Mutations in a nanobody against a Dyella universal stress protein

The target was a universal stress protein from Dyella, possibly a single domain of it.

Target sequence: MANRLLVLYDGSADTRRAVEEALELAAEVHASLFVLAIRLEEEAVSAVEVGERLTQDLVGFAHQGTPLGVDVDASYLDAPTPDLLQQILLAHGIDRIIMGRPEGGASRTNTLLLKALHDDCSIPITVVG

Starting nanobody, numbered sequentially along the chain: QVQLVESGGGLVQAGDSLRLSCAASGLIYGFQIMGWFRQAPGREREFVASINIIGKPGYGTDSVKGRFAISRDNAKNTMYLQMNSLKPEDTAVYYCAASKGFFPSIDFDYWGQGTQVTVSS

The two are predicted to dock like this:
């Protein structure tokens, strides 16, 4: 069975870089890649506009996978809770999570992911960047 | 509130083509998958085709796969079903559907009212 990698994407430069590195890693190890886009709650930004941009980005990432021979699948979650995120991680048979290294300060996306994994979710994490 | 509205149905001759449209409003970016189902009188509702958020399609039978094409335009919040080489057995009410569920537990929670397709011989 081929490995299935997962990476979170929130539209930031840090997570975009993480997706691009995850694509290269998936190609190297002959894995498939699942890109899970999330909208974090933001008071000043339209949820619809964010959703449109993130969804367009996901299509772009899938296209980037084609010349690499990487099967890319994707989903979008609007302001997910850690519990919902955990359920999705478990349902997709993820073998490894690719987590980007934030350039400065804490990452809200990484915090959400770590909360989703905190107890009995034993999916290994690879930090890139 | 989510609303799905189908259009494009009608009466056509065997061998003709039709393009169905499904206009979506509300929480479209929360949908993992959208799809088309059909139901002929006295028969159970049948899965026709689906498309996920990145445009990967799925089809219910090999006969449909060879003749029907599903597509999705996220900018217009619209899904399409191009139906070619129509046969009388394609006669049915066609329903647009959408799901926020996740594989393998996909439940279609949102349904349109349906559009009639009638194919005469």
């Amino acid at each position: 069975m081929a490995n299935r990698l997962l990476v979170l994407y929130d539209g930031s430069a840090d997570t975009r870089r993480a997706v691009e590195e995850a694509l290269e890693l998936a190609a190297e190890v002959h894995a498939s890649l699942f890109v899970l886009a999330i909208r974090l709650e933001e008071e000043a930004v339209s949820a619809v506009e964010v959703g449109e941009r993130l969804t367009q980005d996901l299509v772009g990432f899938a296209h980037q996978g084609t010349p690499l021979g990487v099967d890319v699948d994707a989903s979008y979650l609007d302001a997910p809770t850690p519990d919902l995120l955990q359920q999705i991680l478990l349902a997709h048979g993820i073998d490894r999570i690719i987590m980007g290294r934030p350039e400065g300060g804490a990452s809200r996306t990484n915090t959400l992911l770590l909360k989703a994994l905190h107890d009995d979710c034993s999916i290994p994490i690879t930090v890139v960047g | 509130q989510v609303q799905l509205v189908e259009s494009g149905g009608g009466l056509v001759q065997a061998g003709d083509s039709l393009r169905l449209s499904c206009a979506a409003s509300g929480l479209i970016y929360g949908f993992q998958i959208m799809g088309w189902f059909r139901q002929a009188p006295g028969r159970e509702r049948e899965f026709v085709a689906s498309i996920n958020i990145i445009g990967k399609p799925g089809y219910g039978t090999d006969s449909v796969k060879g003749r029907f094409a599903i597509s999705r335009d996220n900018a217009k919040n619209t899904m399409y079903l191009q139906m070619n080489s129509l046969k009388p057995e394609d006669t049915a009410v066609y329903y647009c559907a959408a799901s926020k569920g996740f594989f393998p537990s996909i439940d279609f929670d949102y349904w349109g009212q349906g559009t009639q397709v009638t194919v005469s011989s």

All structures and changes in binding described here were computed, and none was measured.

The first variant changed the binder's Lys100 to Glu in CDR3, and predicted binding was essentially unchanged. Neither side chain made lasting contact with the target, which probably explained the indifference to charge reversal. The starting design remained the parent.

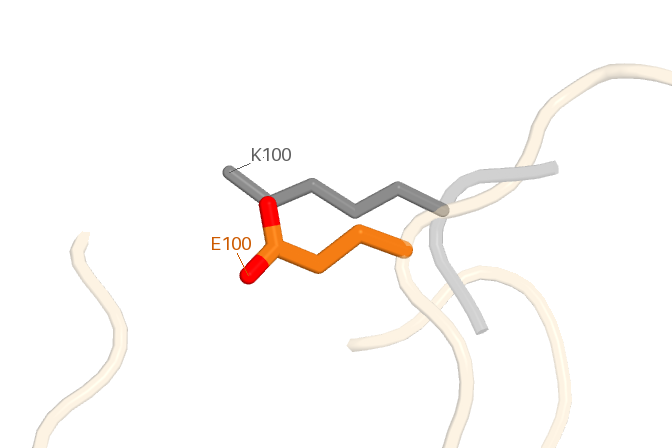
Lys100 to Glu, with no target residue near enough to draw; close-ups show old side chains in gray, new ones in orange and target residues in blue. The close-ups each come from a single predicted structure, whose polar contacts are dashed; a bond that most other predictions lack is treated as absent in the text.

Mutating Gly101 to Leu in CDR3 also left predicted binding about level. Like the glycine, the leucine found no steady partner, while the binder's Tyr29 lost touch with target Thr55. The mutation was not kept.

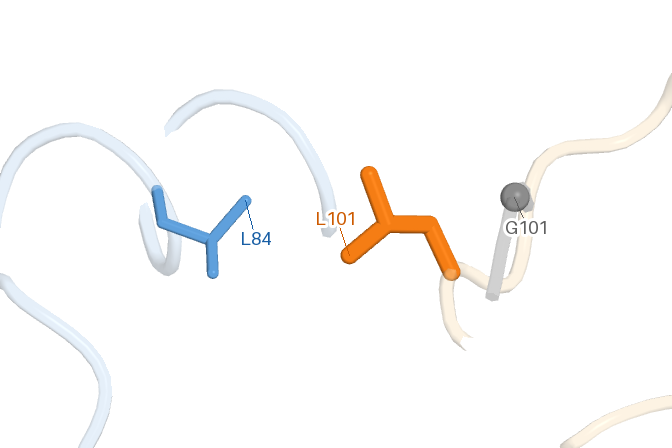
Gly101 to Leu, with target Leu84.

Tyr29 to Leu and Gly30 to Pro in CDR1, with Lys56 to Arg in CDR2, gave a comparable predicted binder. Tyr29 had rested against target Gly51, Glu52, Thr55 and Tyr76. Leu29 instead met Ala47, Val48 and Asp78, while Pro30 covered Gly51 and Tyr76. Arg56 kept the lysine's salt bridge to target Asp71 and added one to Asp73, but lost a hydrogen bond to the Val72 backbone. Gains and losses may have cancelled, and the parent stayed.

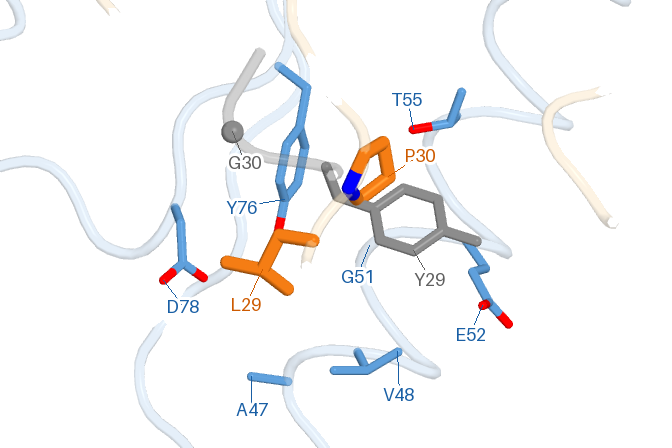
Tyr29 to Leu and Gly30 to Pro, with target Ala47, Val48, Gly51, Glu52, Thr55, Tyr76 and Asp78.

The CDR3 combination of Phe102 to Tyr, Phe103 to Leu and Ile106 to Ser was predicted to strengthen binding. Phe102 had leaned on target Ile88. Tyr102 extended that hydrophobic contact to Leu77 and Leu84, and its backbone formed a hydrogen bond with target His92. Position 103 only grazed the target before and after, and 106 stayed clear. The tyrosine's broader contact was a plausible cause, though it was not isolated. All three mutations entered the new parent.

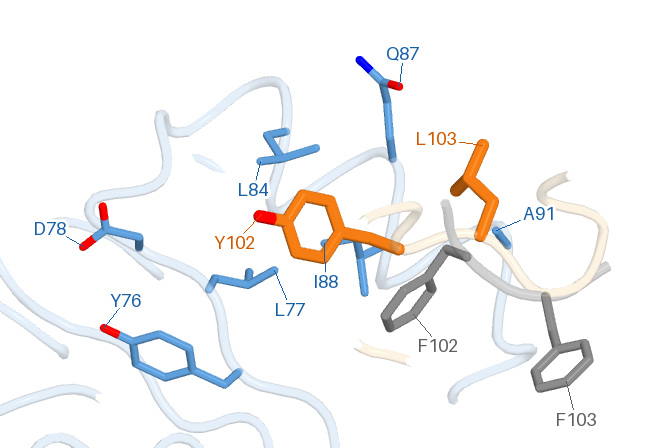
Phe102 to Tyr and Phe103 to Leu, with target Leu77, Leu84, Gln87, Ile88 and Ala91.

Lys56 to Ala with Tyr102 to Val produced a far poorer predicted binder, which could not be placed reliably on the target. Alanine could not form the salt bridge to target Asp71, and valine lacked the ring that had spanned Leu77, Leu84 and Ile88. Either loss might have been responsible, and both mutations were dropped.

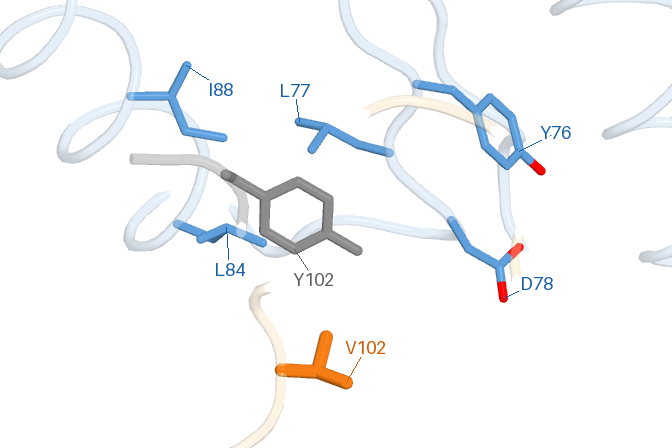
Tyr102 to Val, overlaid on the parent's pose, with target Leu77, Leu84 and Ile88.

With Ile53 to Thr in CDR2 and Leu103 to Tyr, predicted binding was much weaker and the binding geometry uncertain. Ile53 had contacted target Thr55, while Leu103 had brushed Gln87, Ala91 and His92. Threonine offered less hydrophobic surface and tyrosine needed more room, but their effects could not be separated. The parent was retained.

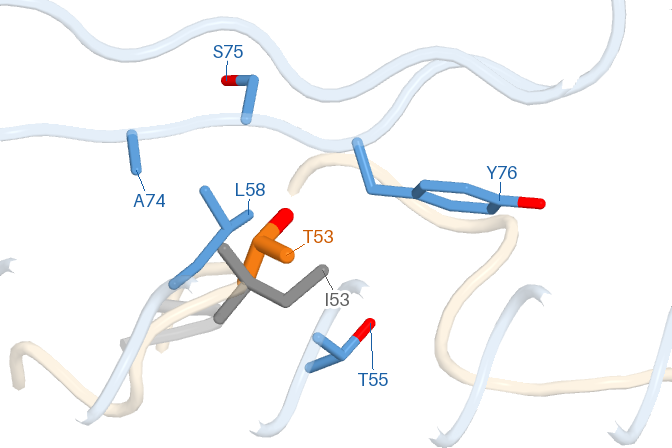
Ile53 to Thr, with target Thr55, Leu58, Ala74, Ser75 and Tyr76.

Leu27 to Ile in CDR1, Ile53 to Leu and Pro104 to Arg in CDR3 were together predicted to destabilize the complex. Position 27 had no steady partner either way. Leu53 left target Thr55 for Leu58 and Ser75. Pro104 had sat against target Ala91 and His92; the arginine kept the His92 contact and hydrogen-bonded to the Ala91 backbone, while binder Leu103 gained contact with target Gln87. These gains perhaps failed to repay the loss of proline's rigidity or the shift at 53. None of the mutations was kept.

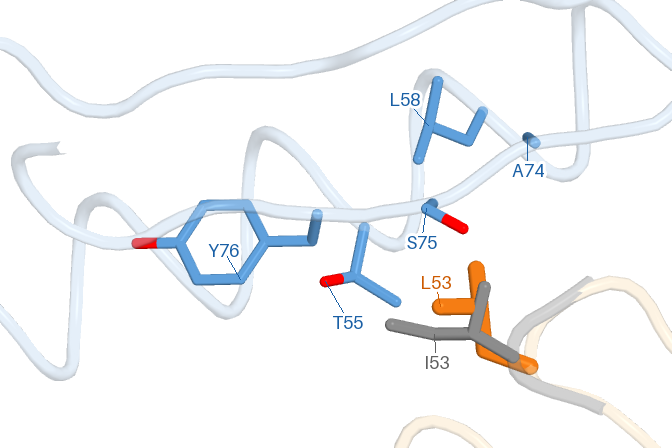
Ile53 to Leu, with target Thr55, Leu58, Ala74, Ser75 and Tyr76.

Changing Ser105 to Asp in CDR3 made no appreciable difference to predicted binding. Neither residue engaged the target, so the added charge apparently had nothing to act on. Serine stayed.

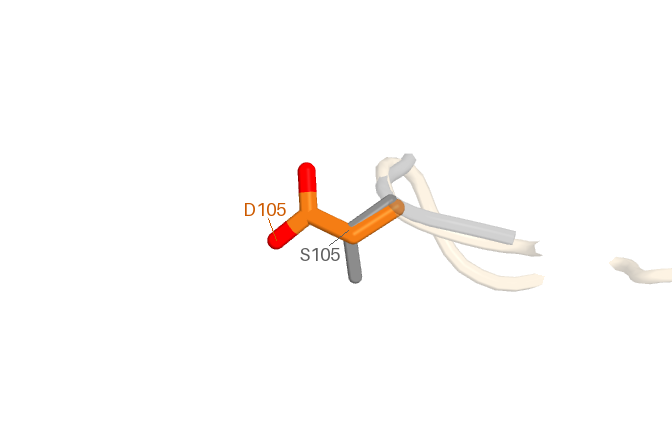
Ser105 to Asp, with no target residue near enough to draw.

Ile53 to Leu, now paired with Tyr102 to Arg, gave weaker predicted binding. Leu53 again traded target Thr55 for Leu58 and Ser75. Arg102 still reached target Leu77 and Leu84, but lost Ile88 and the backbone hydrogen bond to His92, and it brought a charge to a hydrophobic patch. New contacts from binder Tyr29, Ile54 and Lys56 evidently did not compensate, and the variant was discarded. Its recurrence in poorer variants cast suspicion on Leu53 without isolating it.

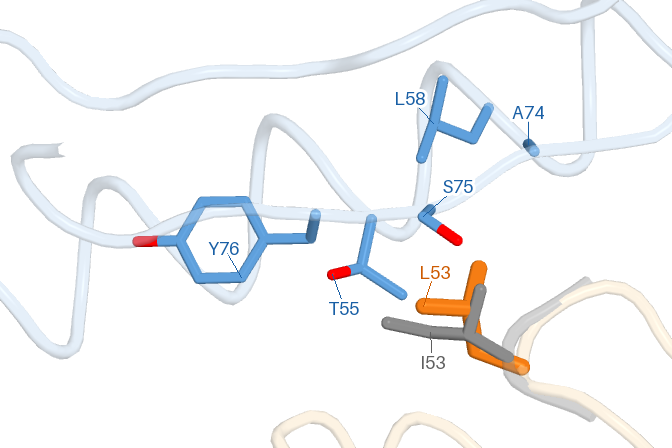
Ile53 to Leu, with target Thr55, Leu58, Ala74, Ser75 and Tyr76.

Combining Tyr29 to Leu, Gln32 to Leu in CDR1 and Lys56 to Phe was predicted to weaken binding sharply, leaving no dependable model of the complex. In the parent, Tyr29 lay against target Tyr76 and Asp78, Gln32 hydrogen-bonded to the Tyr76 backbone, and Lys56 paired with Asp71. Since Leu29 had been tolerated in an earlier combination, the loss of polar side chains at 32 and 56 seemed the likelier cause. All three mutations were set aside.

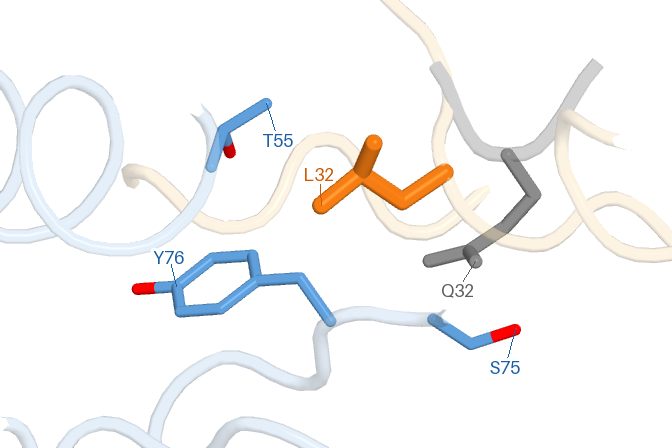
Gln32 to Leu, with target Thr55, Ser75 and Tyr76.

Ile54 to Arg in CDR2 and Tyr102 to Phe made a much poorer predicted binder with no well-defined placement. Ile54 had fitted against target Leu58, Asp73 and Ala74, a largely nonpolar site that might not accommodate a long, charged side chain. Phe102 removed only a hydroxyl and had been present in the starting design, which pointed tentatively to the arginine. Neither was adopted.

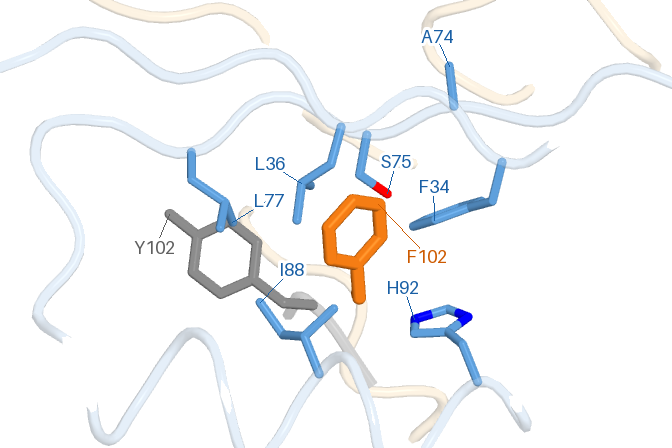
Tyr102 to Phe, overlaid on the parent's pose, with target Phe34, Leu77, Ile88 and His92.

Tyr29 to Phe with Ile53 to His was predicted to destabilize the complex severely, and its geometry was again unresolved. Phenylalanine retained the ring that had met target Tyr76 and Asp78, whereas histidine put a polar ring where isoleucine had touched Thr55. The latter looked more disruptive, though that was an inference. The parent stood.

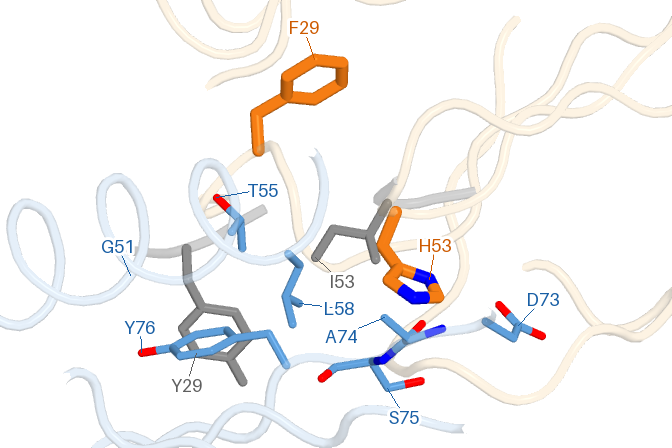
Ile53 to His and Tyr29 to Phe, overlaid on the parent's pose, with target Gly51, Thr55, Leu58, Ser75 and Tyr76.

Gly101 to Leu was tried again on the current parent, and predicted binding was much stronger. Where glycine had made no steady contact, leucine now met target Leu84. Binder Tyr102 left target Leu77 and Ile88 and lay against Phe34, Asp73, Ser75 and His92, hydrogen-bonding to Asp73. Binder Gln32, Ile53 and Ile54 gained contacts with target Tyr76, Ser75 and Val59, respectively. The same mutation had been neutral in the starting design, so its benefit apparently depended on the intervening CDR3 mutations. This variant became the parent.

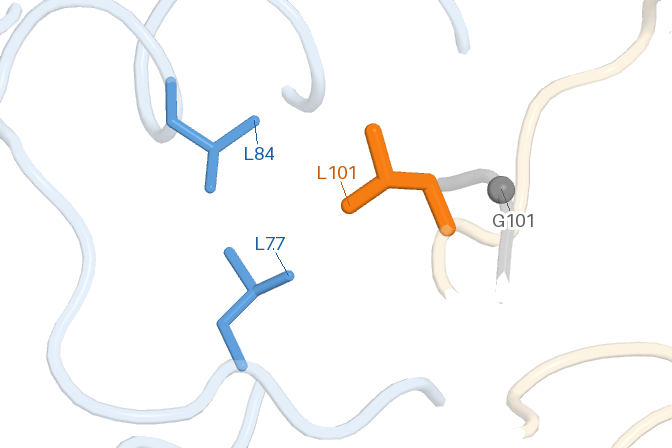
Gly101 to Leu, with target Leu77 and Leu84.

On its own, Pro104 to Ile was predicted to weaken binding greatly. Isoleucine kept the contacts with target Ala91 and His92, but binder Leu101 lost target Leu84 and binder Ile53 lost Ser75, despite some gains in CDR1. Proline's constrained backbone may have held CDR3 in a shape that let its neighbours fit. It was retained.

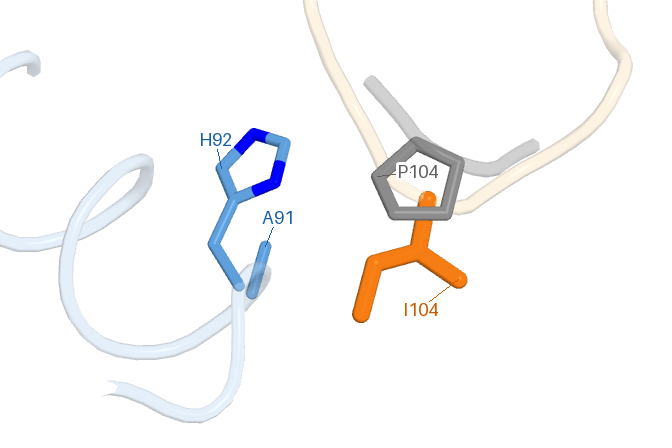
Pro104 to Ile, with target Ala91 and His92.

Predicted binding was far weaker with Ile28 to Arg in CDR1, Tyr102 to Phe and Leu103 to Val. Arg28 merely skimmed target Val48, where isoleucine had lacked a steady partner, and Val103 lost the leucine's light contacts. Without a hydroxyl, Phe102 could not hydrogen-bond to target Asp73, and it exchanged all the tyrosine's partners for Leu77. That displacement offered the clearest explanation, though it was not isolated. The variant was dropped.

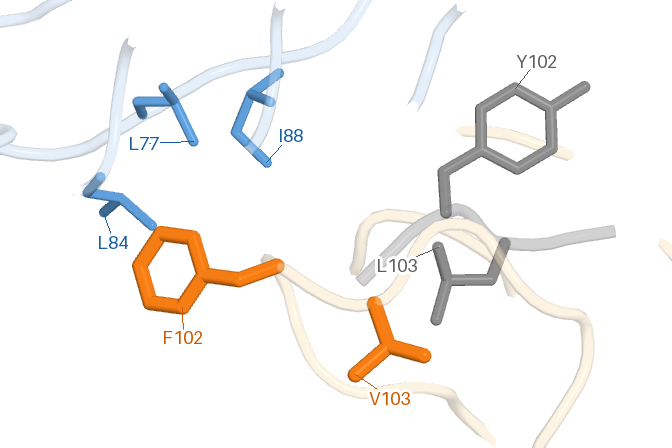
Tyr102 to Phe and Leu103 to Val, with the parent overlaid on the new pose beside target Leu77, Leu84 and Ile88.

Gly30 to Thr with Gly58 to Arg in CDR2 was predicted to stabilize the complex. Neither position made steady contact before or after, so direct interactions did not explain the gain. Elsewhere, binder Ile28 settled against target Glu52 and Thr55, Tyr29 met target Tyr76, and Lys56 was no longer near the like-charged target Arg4. Replacing flexible glycines may have steadied the loops. Both mutations were kept.

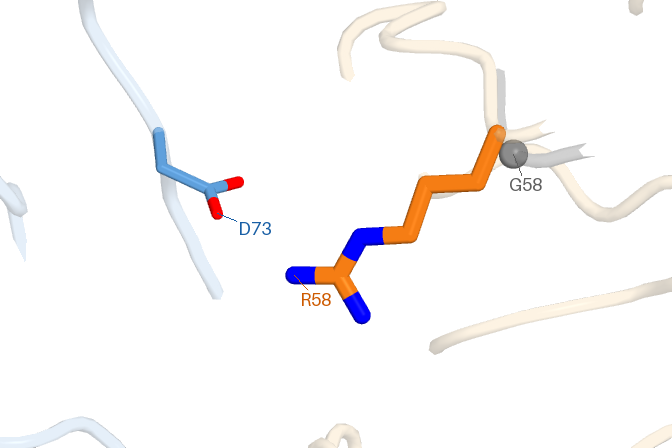
Gly58 to Arg, with target Asp73.

That variant was the best overall, a far better predicted binder than the start, with a confidently modelled interface. It carried Thr30, Arg58, Leu101, Tyr102, Leu103 and Ser106.

Final sequence: QVQLVESGGGLVQAGDSLRLSCAASGLIYTFQIMGWFRQAPGREREFVASINIIGKPRYGTDSVKGRFAISRDNAKNTMYLQMNSLKPEDTAVYYCAASKLYLPSSDFDYWGQGTQVTVSS

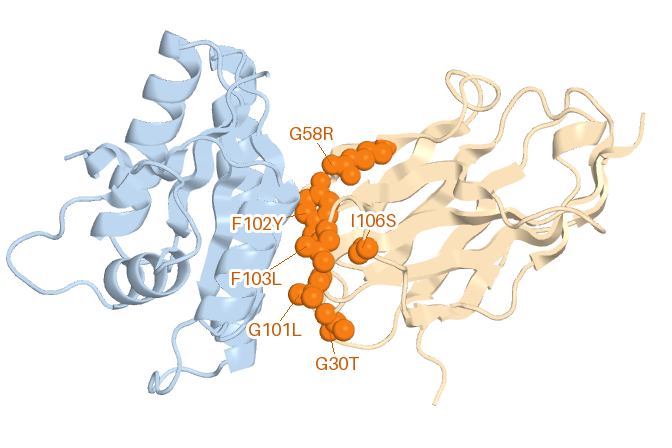
The final complex, with the target pale blue, the binder pale orange and side chains differing from the start as orange spheres.

The predictions favored polar partners along the target's Asp71 to Tyr76 stretch: a positive side chain at binder position 56 for Asp71, Asn52 and the Tyr102 hydroxyl for Asp73, and Gln32 for Ser75 and the Tyr76 backbone. They favored nonpolar surface along the adjacent helix, with binder Leu27, Ile28 and Tyr29 covering target Val48 to Thr55, and Ile53 and Ile54 covering Thr55 to Ala62. In CDR3, the preferred arrangement put Leu101 on target Leu84, the Tyr102 ring by Phe34 and His92, and a rigid Pro104 on Ala91 and His92.

The predictions argued against replacing Pro104 and, on evidence from combined mutations only, against replacing Ile53, Ile54 or Tyr102, or making positions 32 and 56 nonpolar. Adding negative charge at 100 or 105 brought no predicted benefit, while position 101 showed that a neutral mutation could deserve another test once its neighbours had changed.